Designing a minibinder for a CRAL-TRIO protein

The target was a CRAL-TRIO domain-containing protein from Poales, the plant order that includes the grasses; the sequence used may represent just one domain of it.

Target sequence: MTCPEDAPPATPLTENELLLKKSEVIKIQGPDKKGRPILRIVGKYFPANILKGESAEAALKGYLQKRILPELEKKPFVIVYIHTRVSRCDNFPGLSVLRSVLESVPDTVHEAIRKLFFVHPGLQSRIFFFTFGCIFFGPGLYAKLKYIARMEYLRPYIALEQLQIPDFVKEHDGTLEIHPLCDYGIVKPVCVEMEMDSRRWNLLDDFYDDLLLRGTKQAKLSEAF

The site was a largely helical surface of aromatic and aliphatic side chains, interspersed with polar and positively charged ones. The binder was a helical miniprotein of 63 residues.

Starting binder: MSEADEYLELFKIMIKKYAGNSENLYKGILLGQIIGRSFFGVSDEEFDEFFRKVRNDDDDDDD

Here is the predicted structure of the unmutated complex.
Amino acid sequence: MTCPEDAPPATPLTENELLLKKSEVIKIQGPDKKGRPILRIVGKYFPANILKGESAEAALKGYLQKRILPELEKKPFVIVYIHTRVSRCDNFPGLSVLRSVLESVPDTVHEAIRKLFFVHPGLQSRIFFFTFGCIFFGPGLYAKLKYIARMEYLRPYIALEQLQIPDFVKEHDGTLEIHPLCDYGIVKPVCVEMEMDSRRWNLLDDFYDDLLLRGTKQAKLSEAF
Amino acid sequence: MSEADEYLELFKIMIKKYAGNSENLYKGILLGQIIGRSFFGVSDEEFDEFFRKVRNDDDDDDD
């Protein structure tokens, strides 16, 4: 008998942890097509106006430990992070808070993550994680990161009926469909953001390689600091 | 702590991680300055002070 009424009482939530629960920023859903739980995270739901700094850090850590990680430990799972219409002013808890929360997650949980789907990434997100992804996520989790430009691109992995996709996310996808003229030369399409200026990135790499090949002295390297 | 300050703490970690790899360090410094200026509002003065502190930390072994 695995009736929920026979389970021990759940640890009480603090006021800020209850706010996170009510916001639905982090929910377990699924399964995916391989039968694994899905951790859905909706960035726009994070109430950064109310939860800041140490209080945000404590609330995220506490809520994860009390309500999320016990359900996910000891089995493989996937993460769907929805970045649609995130405002850094309203919905971003800060780099230090996010790093601290990620570092607090046990290694066994990190190893259980099979994929991190990053939905609707912007140019800033792609460039930031290209540069800092290994440091921010750690090399293991960073290797599992997959950008998803449109919700339909999740279908090889997840039947979308297994996710509670917010209406504003569907609206964003619909906006991309309605503006196909961006593909005809007015504005670069969203899917090109992964390769944003790949020629420019290669030129930067070539520039630094040329400096090193020409025997740039240690003094120049020190001064670049 | 400002958003720029939080970013610079991350940038410092990257610099220390790649200190033994000159190629990655050069690339990381260039990209880190672009990201700091464009996304996190780091000023030229803040970068100057940051690099001065990082250089002094490397030179200062307290012997």

Every structure and outcome described here was computed, and none was measured.

In the starting model, the binder's first helix laid Y7, L10, F11 and M14 against target F132. Its second helix set L31 and I35 against the target stretch from I127 to F132, and F40, in the following loop, met target R88, L95 and F128. Among the polar links, binder E3 formed a salt bridge with target R88. A script chose the edits, applying each set to the incumbent, the best design so far. All edits were to the binder.

1. The first design carried L10P/L30F/F39E, and the modelled interface deteriorated sharply. No reliable pose emerged, so only the former contacts could be examined. L10 had rested on target R99, F128 and F132, F39 had touched target Q124 and I127 while its backbone hydrogen-bonded to R88, and L30 had no steady partner. Proline lacks the amide hydrogen that a helix needs, making L10P a plausible cause, although the edits were not tested separately.

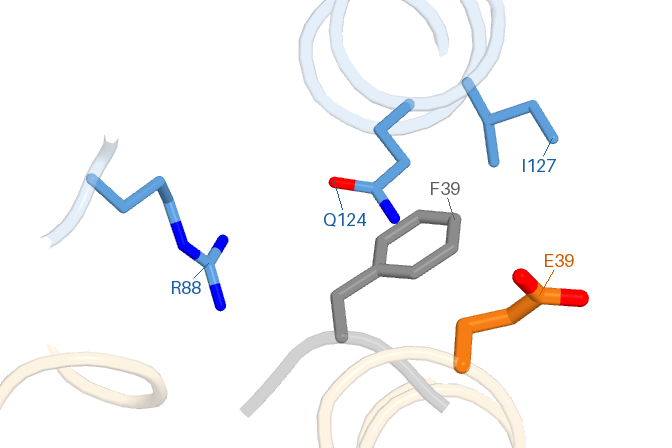
Close-up of F39E near target R88, Q124 and I127, with the old side chain in gray, the new one in orange and target residues in blue. Throughout, dashed lines are the polar contacts of just the one model drawn; some don't hold up in repeat predictions, and the text doesn't count them.

2. With F39W/F51L, the modelled interface again deteriorated greatly, and the binder could not be placed with confidence. One edit enlarged the ring that had lain on target Q124 and I127; the other removed a ring in the third helix that had met target F225. Losing F51 may have cost that contact or loosened the binder's own packing, but neither edit could be singled out.

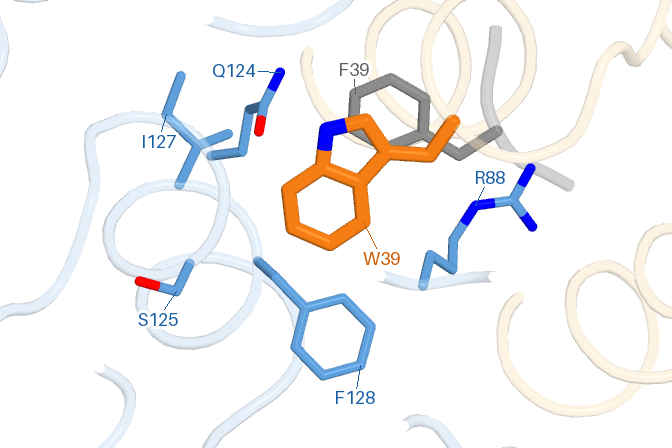
F39W shown with target R88, Q124, S125, I127 and F128.

3. Y7L/M14V brought a severe deterioration of the modelled interface, leaving no dependable pose. In the first helix, Y7 had covered target L95 and F132, and M14 had reached target F132 and I135. Both replacements were hydrophobic but shorter, and valine is less comfortable in a helix than methionine. The pair probably left F132 poorly covered.

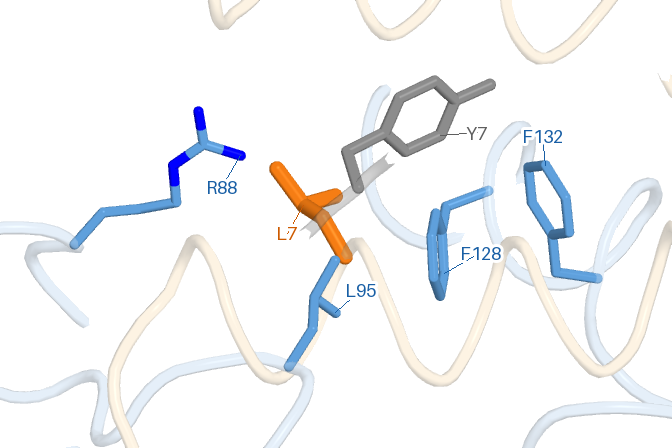
Y7L beside target R88, L95, F128 and F132.

4. The next design combined E6L/Y7A/K17F, and its modelled interface deteriorated markedly. Its placement was uncertain. E6 had hydrogen-bonded to the backbone of target L95 and leaned on S96, whereas K17 had only grazed target C134 and I135. A leucine side chain cannot form hydrogen bonds, and alanine could hardly replace the ring of Y7, so the losses early in this helix offered the likeliest explanation.

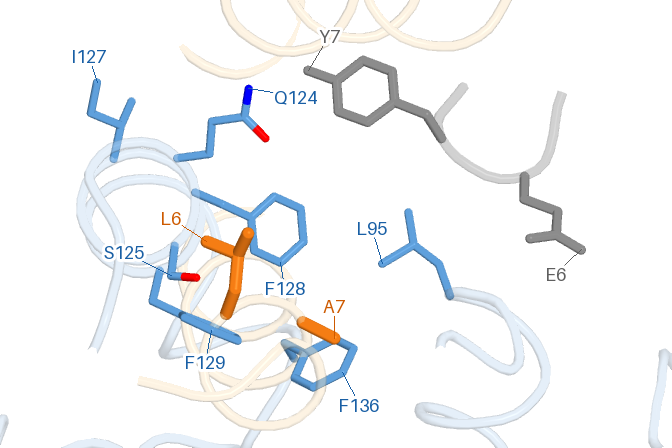
E6L and Y7A, with target residues including L95, I127, F128 and F136.

5. After L30S/I35V/F51L, the modelled interface deteriorated steeply, with no trustworthy pose to inspect. I35, in the second helix, had nestled among target I127, F128, T131 and F132, and valine, one carbon shorter, might have underfilled that space. However, the design also gave up the ring of F51 and put serine, a weak helix former, at the non-contacting position 30.

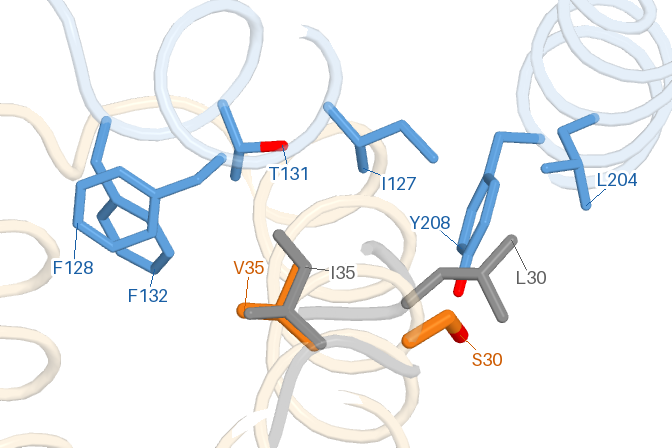
I35V and L30S in relation to target I127, F128, T131, F132, L204 and Y208.

6. E3D/L30E/F51Y made the modelled interface deteriorate, though less drastically. Aspartate kept the charge of E3 but had less reach toward target R88. Tyrosine added a hydroxyl to the ring that had met target F225, and glutamate put a charge where L30 had lacked a partner. Without a credible pose, the loss could not be traced to any one of these, and the starting binder remained the incumbent.

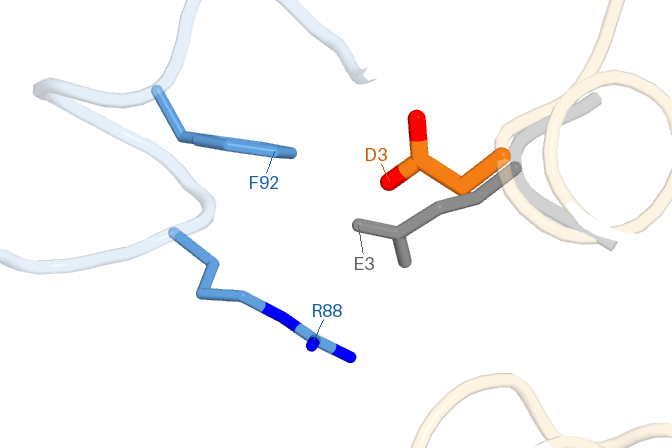
E3D next to target R88 and F92.

7. With N24L/G28L/L30K, the modelled interface improved. None of the three original residues, all in the second helix, had made a steady contact. In a shifted pose, L24 settled on target W201 and L28 brushed target T131, while K30 remained free. The leucines added nonpolar surface, and replacing a flexible glycine may also have steadied the helix, though the credit could not be divided. This design became the incumbent.

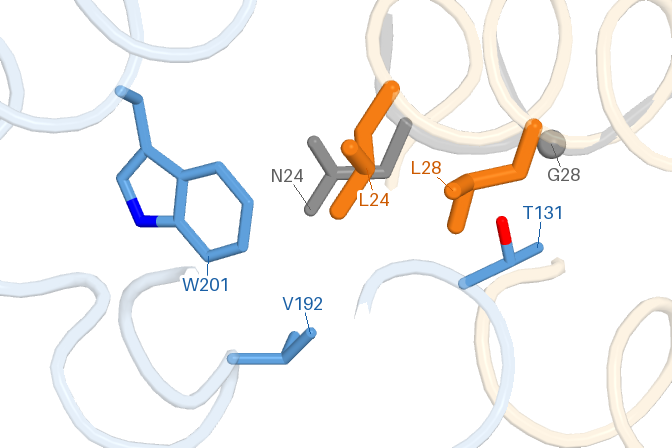
N24L and G28L with target T131, V192 and W201.

8. When I35V/F40V was applied to the new incumbent, the modelled interface deteriorated heavily. No convincing pose was found. I35 and the loop residue F40 had both rested on target F128, with F40 also touching target R88 and L95. Shrinking both at once probably left a gap over F128, suggesting that this region needed side-chain volume as well as hydrophobicity.

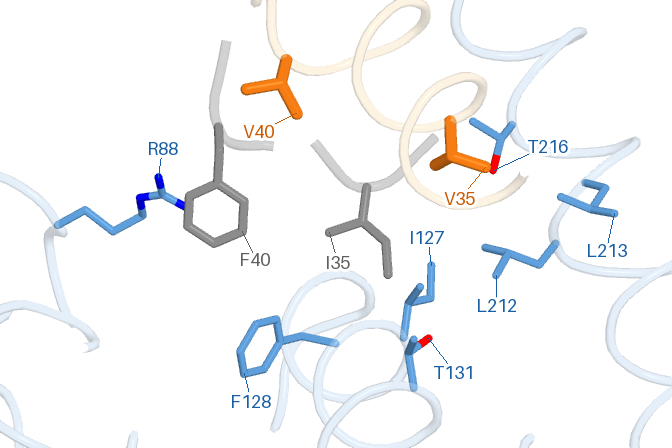
I35V and F40V, with target residues including R88, I127, F128 and T131.

9. K17Y/E23Q improved the modelled interface. K17 had lain against target I135, and the tyrosine covered both C134 and I135. The pose shifted, and binder L10 also reached I135. A broad ring seemed better matched to this nonpolar patch than a charged, flexible lysine. Position 23 made no steady contact before or after, although an indirect benefit from removing its charge could not be excluded. Both edits were carried forward.

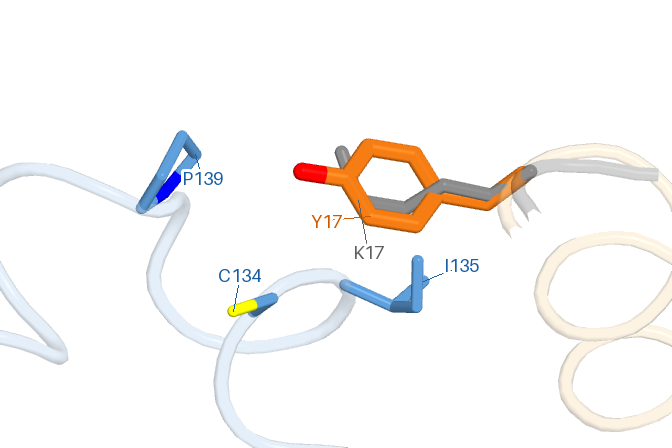
K17Y against target C134, I135 and P139.

10. Under E3D/F11D, the modelled interface deteriorated, and the binder adopted a different pose. D3 did not keep the salt bridge to target R88. Where F11 had packed against target F132, D11 only skimmed target R126, F130 and Y147. Burying a carboxylate against an aromatic ring is costly, which may have driven the rearrangement, but the lost salt bridge could also have contributed.

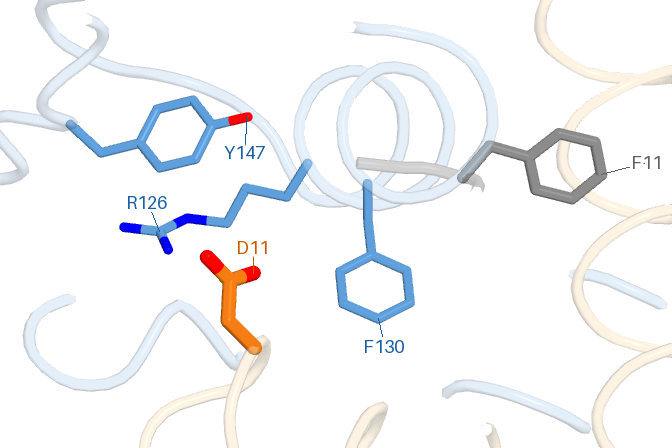
F11D with target R126, F130 and Y147.

11. A large deterioration of the modelled interface followed L10Y/Y17F/K27R, which yielded no reliable pose. L10 had been fitted among target R99, F128, F132 and I135, where a rigid tyrosine may have been too bulky. The other edits looked milder: Y17F removed only a hydroxyl from the ring on target C134 and I135, and K27R kept the charge at a position without steady contacts. Crowding at position 10 was thus a reasonable but unproven explanation.

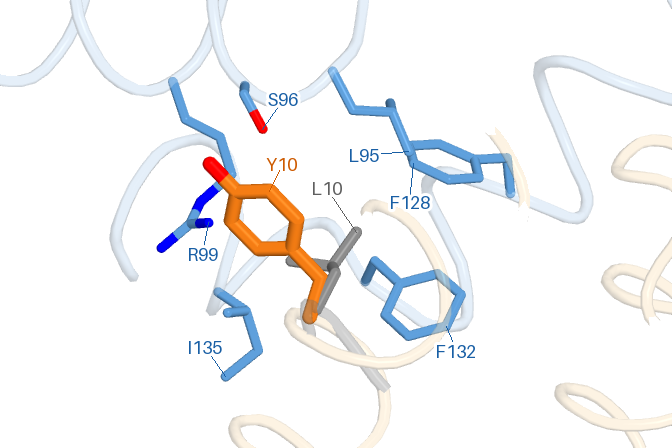
L10Y among target L95, S96, R99, F128, F132 and I135.

12. F11M/S22P/F39E left the modelled interface essentially unchanged. M11 took over the packing on target F132, and position 22 stayed clear of the target. E39 retained the contact with target Q124 and the hydrogen bond to R88, which came from the binder's backbone and so required no particular side chain. As the pose shifted, binder Y7 gained target F128, and binder I35 exchanged target T131 for Q124. F39E was evidently tolerable here, which fitted the suspicion of L10P in design 1. The incumbent was retained.

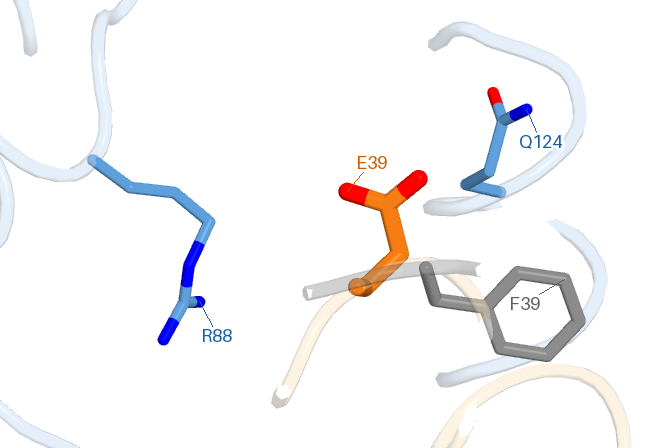
F39E alongside target R88 and Q124.

13. With F11M/I35V/F39E, the modelled interface deteriorated dramatically. M11 and E39 made the same contacts as in design 12, but V35 touched only target F128, whereas the incumbent's I35 had also met I127 and T131. The pose moved, and binder Y17 lost target C134. This design differed from the previous one only in having I35V and lacking S22P, so it gave the strongest indication that valine was too small at position 35.

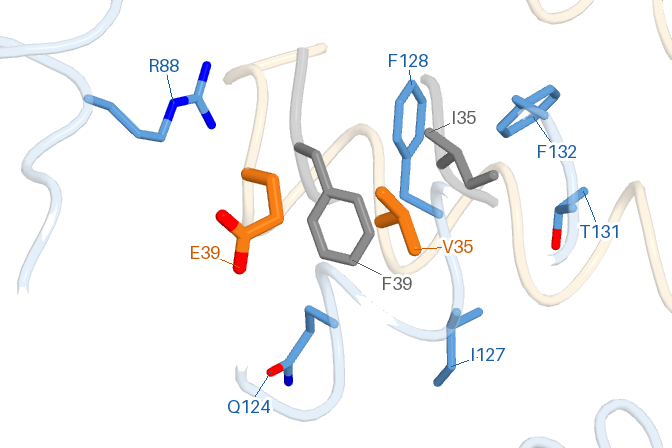
I35V and F39E with target R88, Q124, I127, F128, T131 and F132.

14. E3Q/Y7R/I35L caused the modelled interface to deteriorate severely, and no pose could be trusted. Glutamine removed the charge that had paired with target R88, and arginine brought a charge to the nonpolar contact with target L95 and F132. Leucine matched the volume of I35 but branched differently over target I127, F128 and T131. Any of the three could have been responsible.

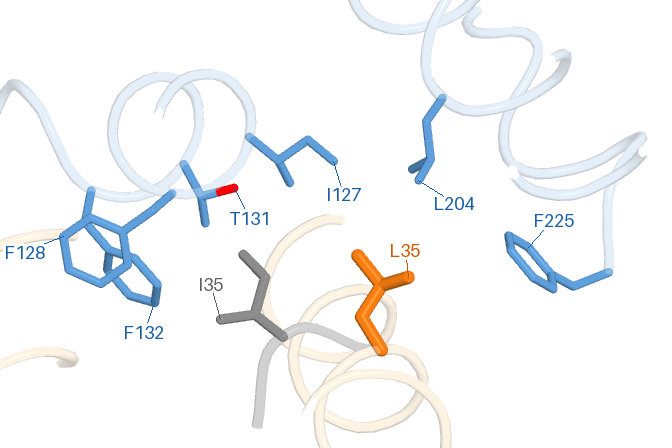
I35L with target I127, F128, T131, F132, L204 and F225.

15. With I13E/F39W/R55K, the modelled interface improved. I13 had touched target I135; in the shifted pose, E13 formed a salt bridge with target R99. W39 kept the backbone hydrogen bond to target R88 and the contact with Q124, and spread its larger ring onto I127 and F128. Position 55 stayed out of contact. The charge pair and the wider packing probably both helped. F39W had also appeared in design 2, so that loss may have reflected F51L or the earlier background. All three edits were kept.

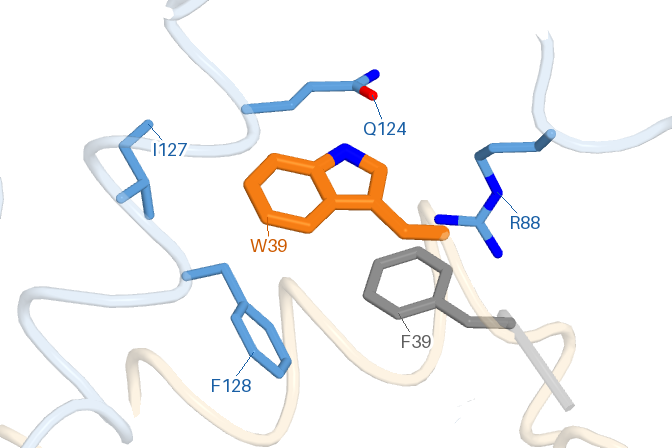
F39W against target R88, Q124, I127 and F128.

Design 15 was the best overall, with a confidently modelled interface greatly improved over the start. It carried I13E/K17Y/E23Q/N24L/G28L/L30K/F39W/R55K, accumulated from designs 7, 9 and 15.

Final binder: MSEADEYLELFKEMIKYYAGNSQLLYKLIKLGQIIGRSWFGVSDEEFDEFFRKVKNDDDDDDD

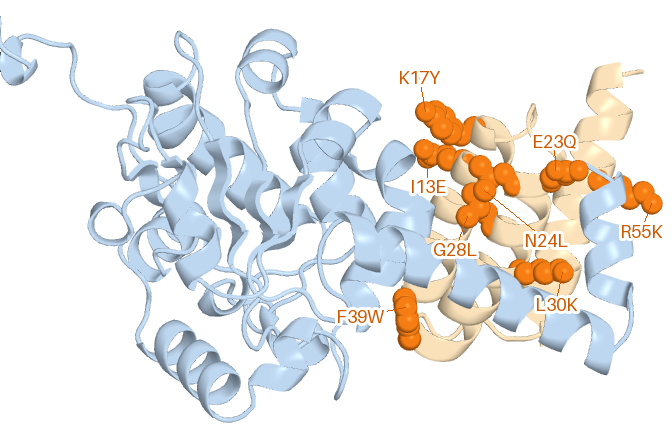
The whole final complex, with the target in pale blue, the binder in pale orange and the side chains that differ from the start as orange spheres.

In this model, binder L28 packed on target F130 and T131, K30 and I34 met target F207, and Y26 met target Y208. The earlier contacts of binder L24 and F51 were no longer part of the interface.

Taken together, the predictions favored a well-filled hydrophobic centre over target F128 and F132, supplied by binder Y7, L10, F11, M14, I35 and F40. Isoleucine at 35 had the firmest support, while position 11 accepted methionine as well as phenylalanine. Around this centre they favored tyrosine at 17 for target C134 and I135, leucine at 28 for F130 and T131, and tryptophan at 39 for Q124, I127 and F128, though each arrived with other edits. At the polar margin they favored glutamates at 3 and 13, facing target R88 and R99. They disfavored designs that shortened the central side chains, charged positions 7 or 11, put proline or tyrosine at 10, or shortened or neutralized E3.